Mutating an antibody Fv against a Pseudomonas immunity protein 63 domain-containing protein

Target sequence: MEINSGEFDYVCSERGFEIYRRRTASLDELLYWIISSVAFKLASDYELANRIFGVDSRRLIFSKYISILGQVNEEWEKKASDEVKLILINAPYSDA

Starting heavy and light variable domains, numbered sequentially along each chain: VH: EVQLQQSGAELVKPGASVKLSCTASGFTITFSYMHWVKQRPEQGLEWIGRIIPRFGVTRYDPKFQGKATITADTSSNSAYLQVSSLTSEDTAVYYCARSKPGGYAMDYWGQGTSVTVSS VL: DIQMTQTTSSLSASLGDRVTISCRASQDVEIALNWYQQKPDGTVKLLIYYAKKLQSGVPSRFSGSGSGTDYSLTISNLEQEDVATYFCQQGYSQLLTFGGGTKLEIK

This is the structural model for those sequences.
């Protein structure tokens, strides 16, 4: 986390290389970005351990992702659900 | 029209690093699975790893852990591969690709970038 | 990790032939098996995904079959443009792996 001119920068780095950067003045939004990235990694690991034959992996990933965020913050659960809806508009589920 | 345009050929010295780019058009990489694949001369395809740009979540084959770094810049709609501590073993063509999420089928590929490591 | 084996590294056939390329996984990959064509110029395209689904724009003379650990790509009515190397790839594991490839030539 970096703080510049009354704003927060969320910086994701790996082995000293910056992967991405976002800027916000809202602490809640900063925390959402941090926690949502962790939640998505956990949901992805969960799906890989619990794969369902012939099913779009995102069904389990998104369900678990939203659930994890809902355990932390009700508003974040809704934000994640809304984001997933936007993703699915452009890339609907596709089972085998 | 979906396209993945990769940066040009690289001639580099051992011990150096190289950073390859892959720019998408016809779709936004933000919510896509973006992969990098290595092919040594006269050899098969090797999966290096992938990134999900929205979340910054990466996954690598253990063989490339510490050697390769995958990044993305959603504002330029580009993914990157950095290969460090270059040796002759790193001489290869490197491809970027987008995959479908459910079975990781790579439905669109870049044209490949040739990297030659020579002393 | 999951090893993918294509025992035939090179295959020679005639125009109009029906050819079958085999791929075996070291464990059940539950139809998360994809096929790719790499042309001599290096161009790579997806042909088949989920073992048997034809990718958009791919000629219907390409088909996939199999389940569990054993999968096949079939090219019916072989054409000159099918000269390429064919790779299988599993998408079951978080660590994706490719088969060694089968180079197809026309005699």
């Amino acid at each position: 986390m970096e703080i510049n001119s009354g704003e927060f920068d969320y910086v994701c780095s790996e082995r000293g290389f910056e992967i991405y950067r976002r800027r916000t003045a809202s602490l809640d939004e900063l925390l959402y970005w941090i926690i949502s990235s962790v939640a998505f990694k956990l949901a992805s690991d969960y799906e890989l351990a619990n794969r369902i034959f012939g099913v779009d992996s995102r069904r389990l990933i998104f369900s678990k992702y939203i659930s994890i965020l809902g355990q932390v913050n009700e508003e974040w659960e809704k934000k994640a659900s809304d984001e997933v809806k936007l993703i699915l508009i452009n890339a609907p589920y596709s089972d085998a | 029209e979906v396209q993945l345009q990769q940066s040009g050929a690289e001639l580099v010295k051992p011990g150096a690093s190289v950073k390859l780019s892959c720019t998408a058009s016809g779709f936004t990489i933000t919510f896509s699975y973006m992969h990098w694949v290595k092919q040594r001369p006269e050899q098969g395809l090797e999966w290096i790893g992938r990134i999900i740009p929205r979340f910054g979540v990466t996954r690598y084959d253990p063989k490339f852990q510490g050697k390769a770094t995958i990044t993305a810049d959603t504002s330029s709609n580009s993914a990157y591969l950095q290969v460090s501590s270059l040796t002759s073993e790193d001489t290869a063509v490197y491809y970027c690709a987008r995959s479908k999420p459910g079975g990781y089928a790579m439905d669109y590929w870049g044209q490949g970038t040739s990297v030659t490591v020579s002393s | 990790d999951i090893q993918m084996t294509q025992t035939t590294s090179s295959l020679s056939a005639s125009l109009g032939d029906r050819v079958t390329i085999s791929c075996r996984a070291s464990q059940d990959v539950e139809i998360a098996l994809n096929w790719y064509q790499q042309k001599p110029d290096g161009t790579v395209k997806l042909l088949i995904y989920y073992a048997k689904k034809l990718q958009s724009g791919v000629p219907s003379r390409f088909s996939g079959s199999g389940s569990g650990t054993d999968y096949s790509l079939t090219i019916s009515n072989l054409e000159q443009e099918d000269v390429a190397t064919y790779f299988c790839q599993q998408g079951y594991s978080q660590l994706l792996t490719f088969g060694g490839g089968t180079k197809l030539e026309i005699k």

All structures and binding outcomes here are computed predictions, and none comes from an assay.

Candidate 1. Computed scoring of heavy Y33R/F55W against the target places it below the baseline, the best design so far. Heavy F55 lies in CDR-H2, against target S37, F40 and Y65, while heavy Y33 in CDR-H1 only grazes target I61. The mutant has no reliable pose, so its contacts are unknown. Tryptophan may be too bulky for this helical surface, but the added charge could also be responsible.

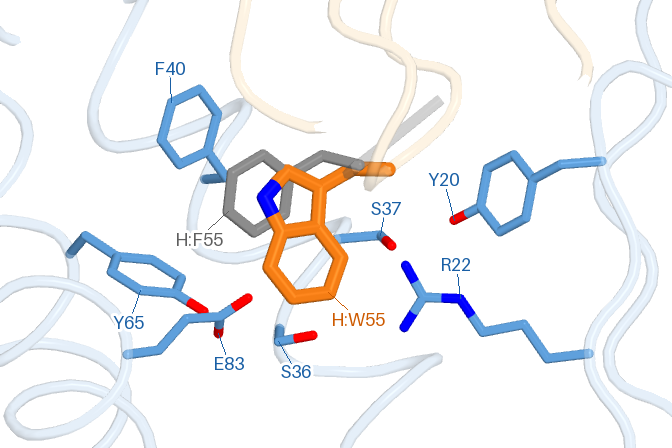
Heavy F55W, overlaid on the earlier pose near target S37, F40 and Y65, with the old side chain gray, the new one orange and target residues blue. Throughout, dashed lines are the polar contacts of just the one model drawn; the text follows the consensus of the predictions, so the two can differ.

Candidate 2. The binder bearing heavy F31Q and light K53N is predicted to engage the target less tightly than the baseline does. Heavy F31 in CDR-H1 rests on target E83 and I87. Light K53 in CDR-L2 lies against target A96 and hydrogen-bonds to the backbone of target D95. Both replacements offer less nonpolar surface, which may explain why no dependable pose emerges.

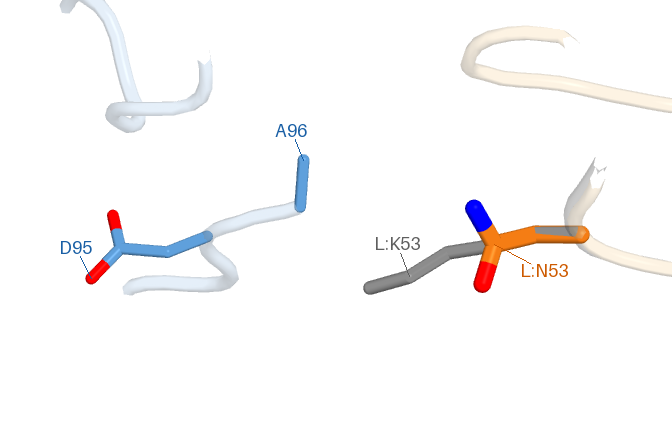
Light K53N, overlaid on the earlier pose beside target D95 and A96.

Candidate 3. The modeled complex suggests that heavy G56A with light G91N greatly tightens binding, and both mutations enter the baseline. Heavy G56 in CDR-H2 only skims target C12 and I19, whereas alanine packs against target C12 and Y20, plausibly filling a gap. Light position 91 in CDR-L3 keeps its backbone hydrogen bond to target R51. In CDR-H3, heavy G102 takes over hydrogen bonding to target S57 from heavy P101, which shifts from target R58 to A91. Light K53 loses its bond to target D95.

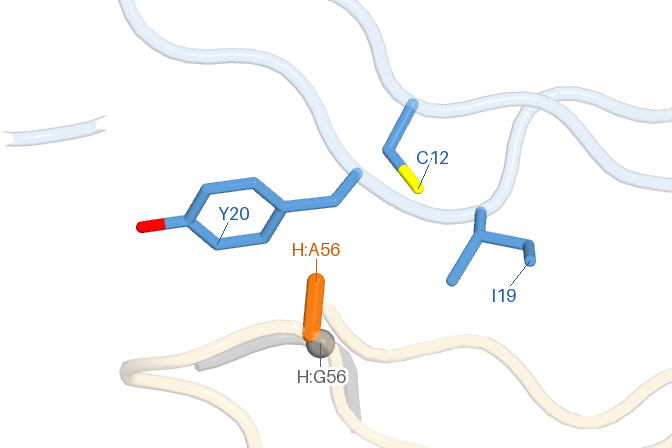
Heavy G56A with target C12, I19 and Y20.

Candidate 4. Relative to the new baseline, light A32L/K53W sharply lowers predicted affinity. Light A32 in CDR-L1 sits against target F53, and light K53 against target A96. Both side chains grow and may crowd these contacts, although without a credible pose this remains conjecture.

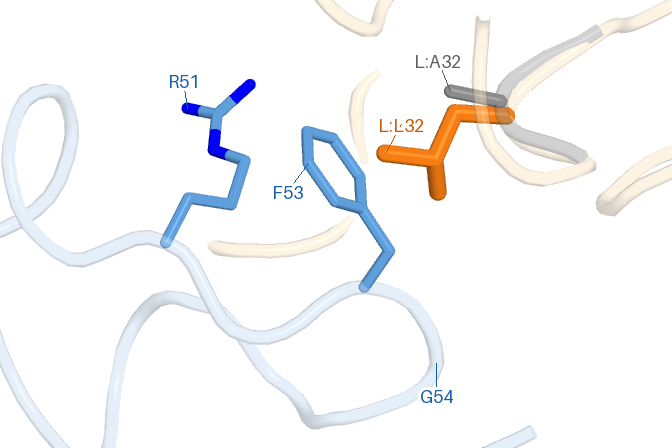
Light A32L, overlaid on the earlier pose near target R51, F53 and G54.

Candidate 5. Computed scoring puts heavy F55I with light K53F far below the baseline. Heavy F55 contacts target S37, F40 and Y65, and its backbone hydrogen-bonds to S37. Branched isoleucine may fit there less well than a flat ring, while light F53 removes a charge near the acidic target D95. The new contacts cannot be modeled with confidence.

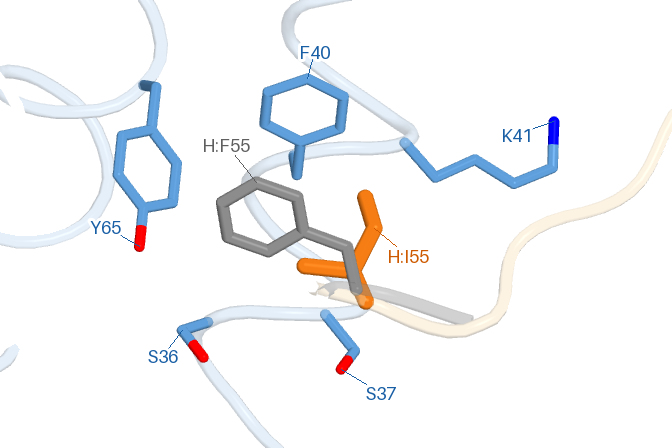
Heavy F55I, overlaid on the earlier pose among target S37, F40 and Y65.

Candidate 6. The binder bearing heavy Y33F and light Y50R is expected to engage the target much less tightly than the baseline does. Heavy Y33, which brushes target F40 and S44, loses only its hydroxyl. Light Y50 in CDR-L2 gives up a ring that covers target G54 and A96. That looks the more disruptive change, but the mutant's placement is too uncertain to tell.

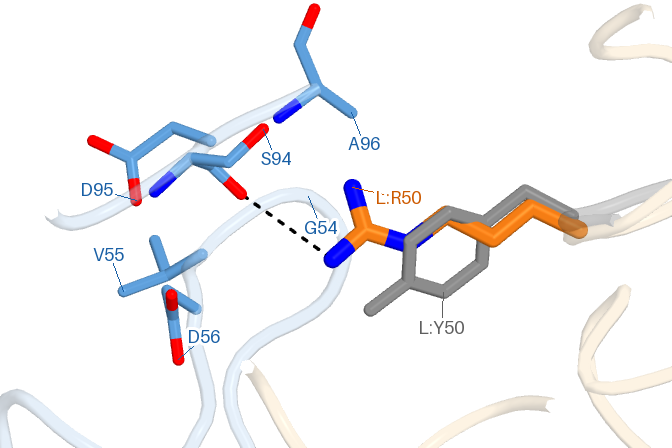
Light Y50R near target G54, D95 and A96.

Candidate 7. Modeling suggests that heavy Y33R/P53I/P101A greatly loosens binding. Heavy Y33 and P53 make only marginal contacts, the latter with target Y20, while heavy P101 rests on target A91. No reliable pose results. Prolines restrain a backbone, so removing one each from CDR-H2 and CDR-H3 may unsettle the loops, though the arginine could also contribute.

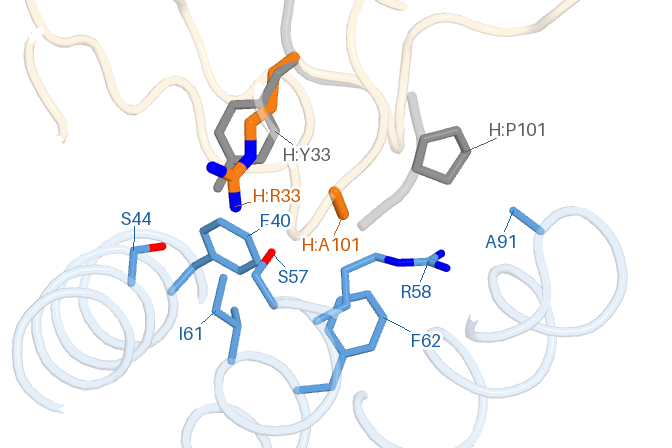
Heavy Y33R/P101A, overlaid on the earlier pose near target F40, S44 and A91.

Candidate 8. Against the baseline, heavy Y104E with light Q94L lowers predicted affinity by a wide margin. Heavy Y104 in CDR-H3 just reaches target R51, and light Q94 in CDR-L3 lies against target L48. Glutamate near arginine and leucine near leucine both look complementary, yet no trustworthy pose forms. The earlier contacts do not explain the loss.

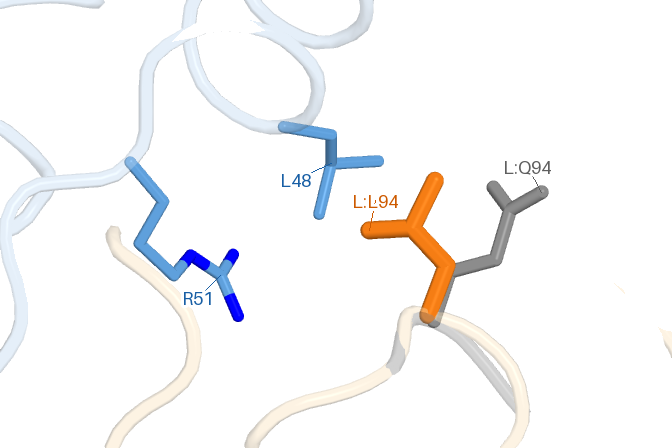
Light Q94L, overlaid on the earlier pose beside target L48 and R51.

Candidate 9. Computed scoring places heavy F31W/V57L above the baseline, and both mutations are carried forward. Heavy W31 retains target E83 and I87 and also reaches F40, F62 and Y65. Heavy L57 in CDR-H2 adds target F40 to the K41 contact made by valine, and heavy F55 gains target S36. The larger hydrophobic side chains probably cover this aromatic patch more fully.

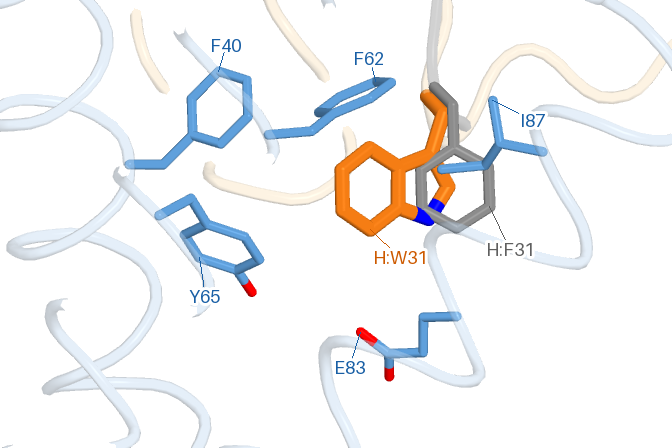
Heavy F31W with target F40, F62, Y65, E83 and I87.

Candidate 10. The binder bearing heavy F55L/T58D is predicted to hold the target far less tightly than the baseline does. Leucine replaces the ring that spans target S36, S37, F40 and Y65. Heavy T58 in CDR-H2 hydrogen-bonds to target E14, which an aspartate would tend to repel. Either change might account for the lack of a dependable pose.

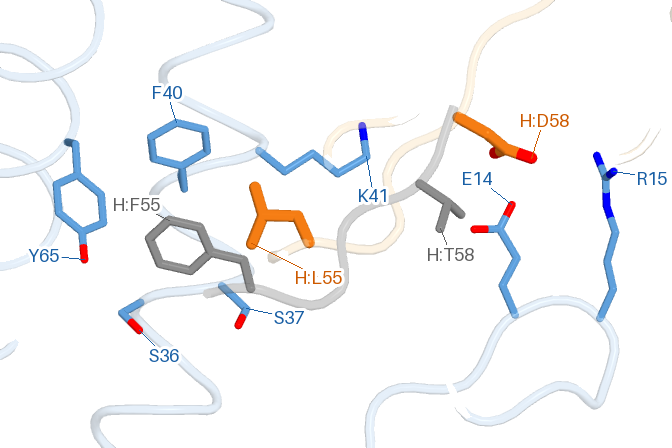
Heavy F55L/T58D near target E14, S37, F40 and Y65.

Candidate 11. The modeled complex suggests that heavy S99D/G102N with light I31M tightens binding, and all three join the baseline. Heavy G102 has a backbone hydrogen bond to target S57; asparagine instead lies against target D56 and bonds to the backbone of target S94. Heavy Y104 gains target A96 and a bond to the backbone of target G54, while heavy W31 leaves target F40 and Y65. Heavy position 99 has no steady contact before or after, and light position 31 loses a faint one with target G54. A closer fit of CDR-H3 to the target loops may explain the gain.

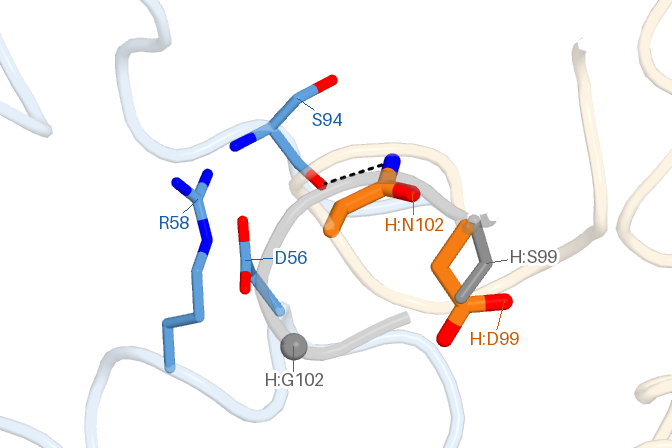
Heavy G102N/S99D near target D56, R58 and S94, with the earlier binder overlaid on the new pose.

Candidate 12. Compared with the baseline, heavy P53I with light Y92V/Q94M lowers predicted affinity. Each position keeps its partner: heavy 53 grazes target Y20, light 92 packs against target F53, and light 94 against target L48. Elsewhere, heavy W31 loses target F62 and heavy R54 loses a hydrogen bond to target S36. The cost may therefore be indirect, although valine also offers target F53 less surface than tyrosine does.

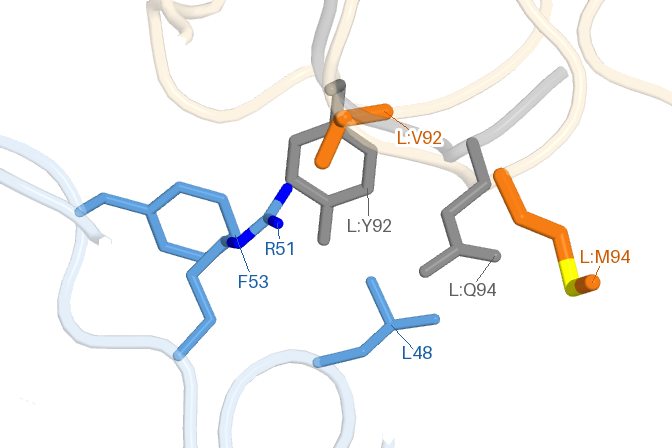
Light Y92V/Q94M with target L48, R51 and F53.

Candidate 13. Computed scoring leaves heavy P53K/R54V/L57I far below the baseline, with no credible pose. Heavy R54, despite lying near the positive target R22, forms a salt bridge with target E83 and a hydrogen bond to target S36. Valine can supply neither, a plausible cause. The candidate also removes the proline near target Y20 and reshapes the side chain on target F40 and K41.

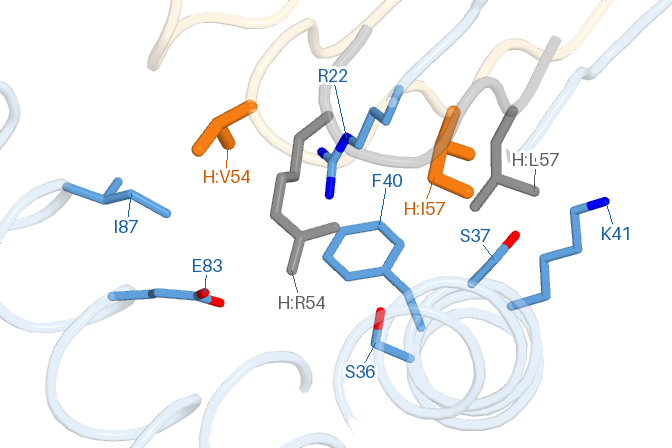
Heavy R54V/L57I, overlaid on the earlier pose near target S36, F40, K41 and E83.

Candidate 14. The binder bearing heavy A56Y/Y104F is predicted to engage the target more tightly than the baseline does, and it becomes the baseline. Heavy Y56 trades target C12 for I19, keeps target Y20, and hydrogen-bonds to the I19 backbone. Heavy F104 gives up tyrosine's bonds to the backbones of target G54 and A96, but its packing spreads from target A96 to G54, V55 and D95. Broader ring contacts seem to outweigh the lost bonds and the departure of framework residues heavy T69 and Q82 from target F17.

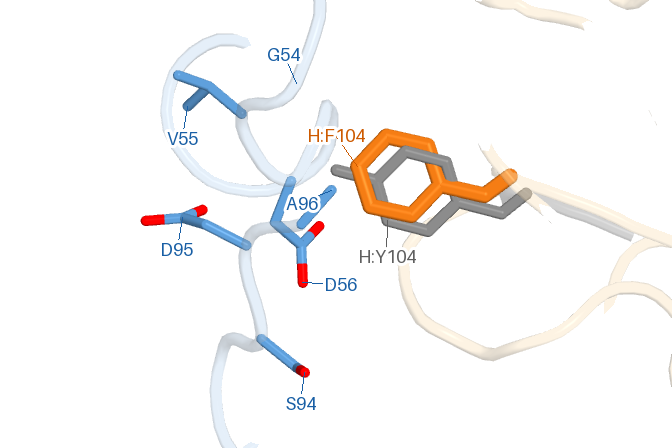
Heavy Y104F with target G54, V55, D95 and A96.

Candidate 15. Modeling suggests that heavy W31V/F55Y with light N91Q greatly loosens binding. Heavy V31 makes no steady contact where tryptophan reaches target F62 and I87, a likely source of the loss. Heavy Y55 keeps its partners and adds a hydrogen bond to target Y65, while light position 91 still only brushes target R51. Heavy R54 also loses target S36, heavy F104 loses target D95, and heavy R59 approaches the like charge of target K41.

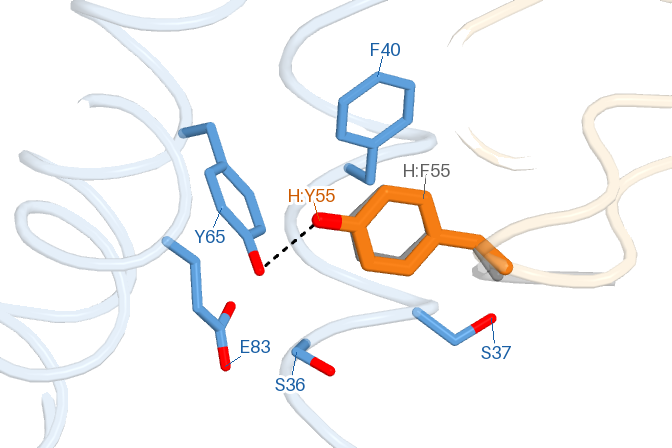
Heavy F55Y with target S36, S37, F40 and Y65.

Candidate 16. Relative to the baseline, heavy Y33F/Y56R with light A32G lowers expected affinity. Heavy R56 merely skims target W33, abandoning tyrosine's packing on target I19 and Y20 and its hydrogen bond, which probably matters most. Heavy F33 still grazes target F40, light G32 loses a faint contact with target F53, and heavy R54 again loses target S36.

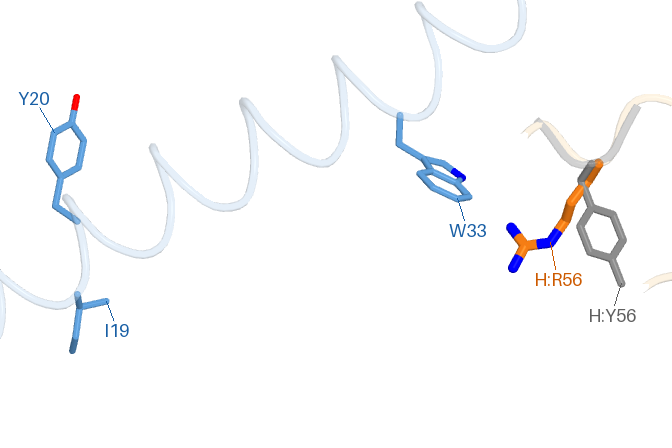
Heavy Y56R with target I19, Y20 and W33.

Candidate 17. Computed scoring ranks heavy N102G/F104R below the baseline. Glycine gives up the bond to target S94 and only skirts target D56, S57 and R58. Heavy R104 leaves target G54, V55, D95 and A96 for a salt bridge with target E47, but lies against the positive target R51. Heavy P101 also loses a backbone bond to target R58. The salt bridge and new light-chain backbone bonds to target R51 apparently do not repay these losses.

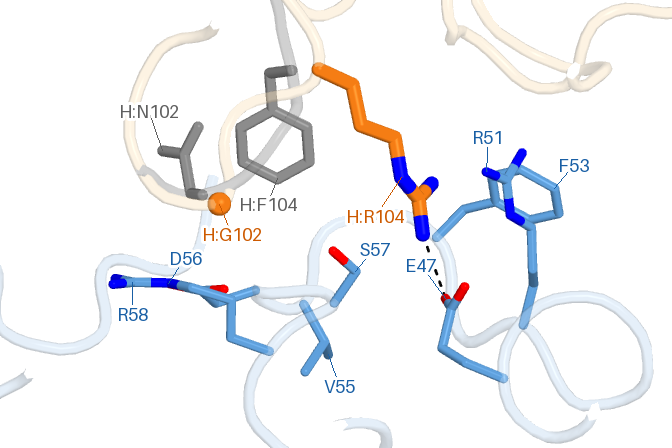
Heavy F104R/N102G near target E47, R51, V55 and D56.

Candidate 18. The binder bearing heavy I52L/N102F and light K53R is predicted to engage the target far less tightly than the baseline does. Heavy position 52 stays on target F40, and light R53 keeps target A96 while adding a bond to its backbone. Heavy F102 leaves target D56 and S94 for F40, R58, I61, F62 and a backbone bond to S57. Although heavy W31 gains contacts, heavy R54, F55 and P101 lose hydrogen bonds to target S36, S37 and R58, respectively. The new packing may come at the expense of the neighboring loops' fit.

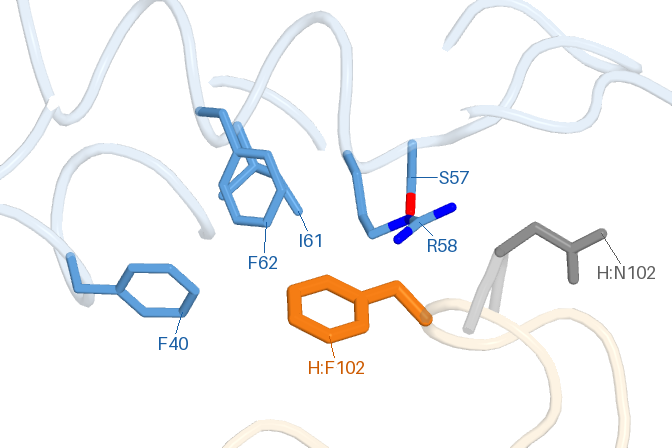
Heavy N102F near target F40, R58, I61 and F62, with the earlier binder overlaid on the new pose.

The best design is candidate 14, with a confidently modeled interface and far stronger predicted binding than the start. It carries heavy F31W/G56Y/V57L/S99D/G102N/Y104F and light I31M/G91N.

Final sequences: VH: EVQLQQSGAELVKPGASVKLSCTASGFTITWSYMHWVKQRPEQGLEWIGRIIPRFYLTRYDPKFQGKATITADTSSNSAYLQVSSLTSEDTAVYYCARDKPNGFAMDYWGQGTSVTVSS VL: DIQMTQTTSSLSASLGDRVTISCRASQDVEMALNWYQQKPDGTVKLLIYYAKKLQSGVPSRFSGSGSGTDYSLTISNLEQEDVATYFCQQNYSQLLTFGGGTKLEIK

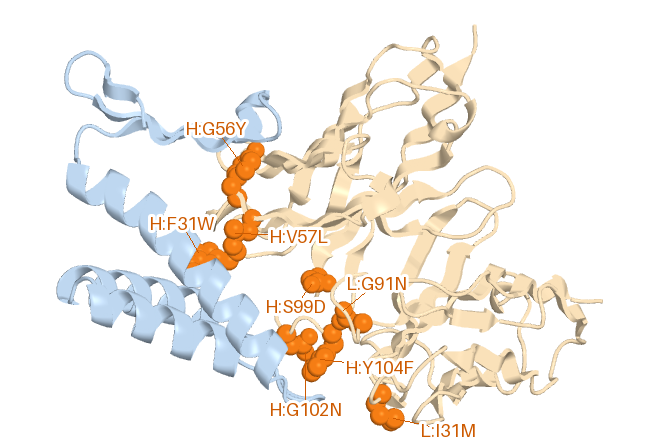
The whole final complex, with the target pale blue, the binder pale orange and side chains that differ from the start as orange spheres.

Because mutations always come in groups, preferences at single positions are inferences. On the target's helices, the predictions favor substantial hydrophobic side chains: heavy W31 on target F62 and I87, heavy F55 across target S36, S37, F40 and Y65, and heavy I52 and L57 on target F40. Heavy R54 adds a salt bridge to target E83. On the target strand at I19 and Y20, they favor heavy Y56, which both packs and hydrogen-bonds.

Along the target's loops, they favor a small polar side chain at heavy 102 for target D56 and S94, and an uncharged ring at heavy 104 for target G54, V55, D95 and A96. Light Y50 and Y92 cover target F53, with light K53 on target A96 and light Q94 on target L48.

The predictions disfavor candidates that shrink heavy 31, put a charge at heavy 56 or 104, or replace heavy R54, heavy F55, light K53 or the prolines at heavy 53 and 101. An added salt bridge or hydrogen bond is not favored when established packing is lost alongside it.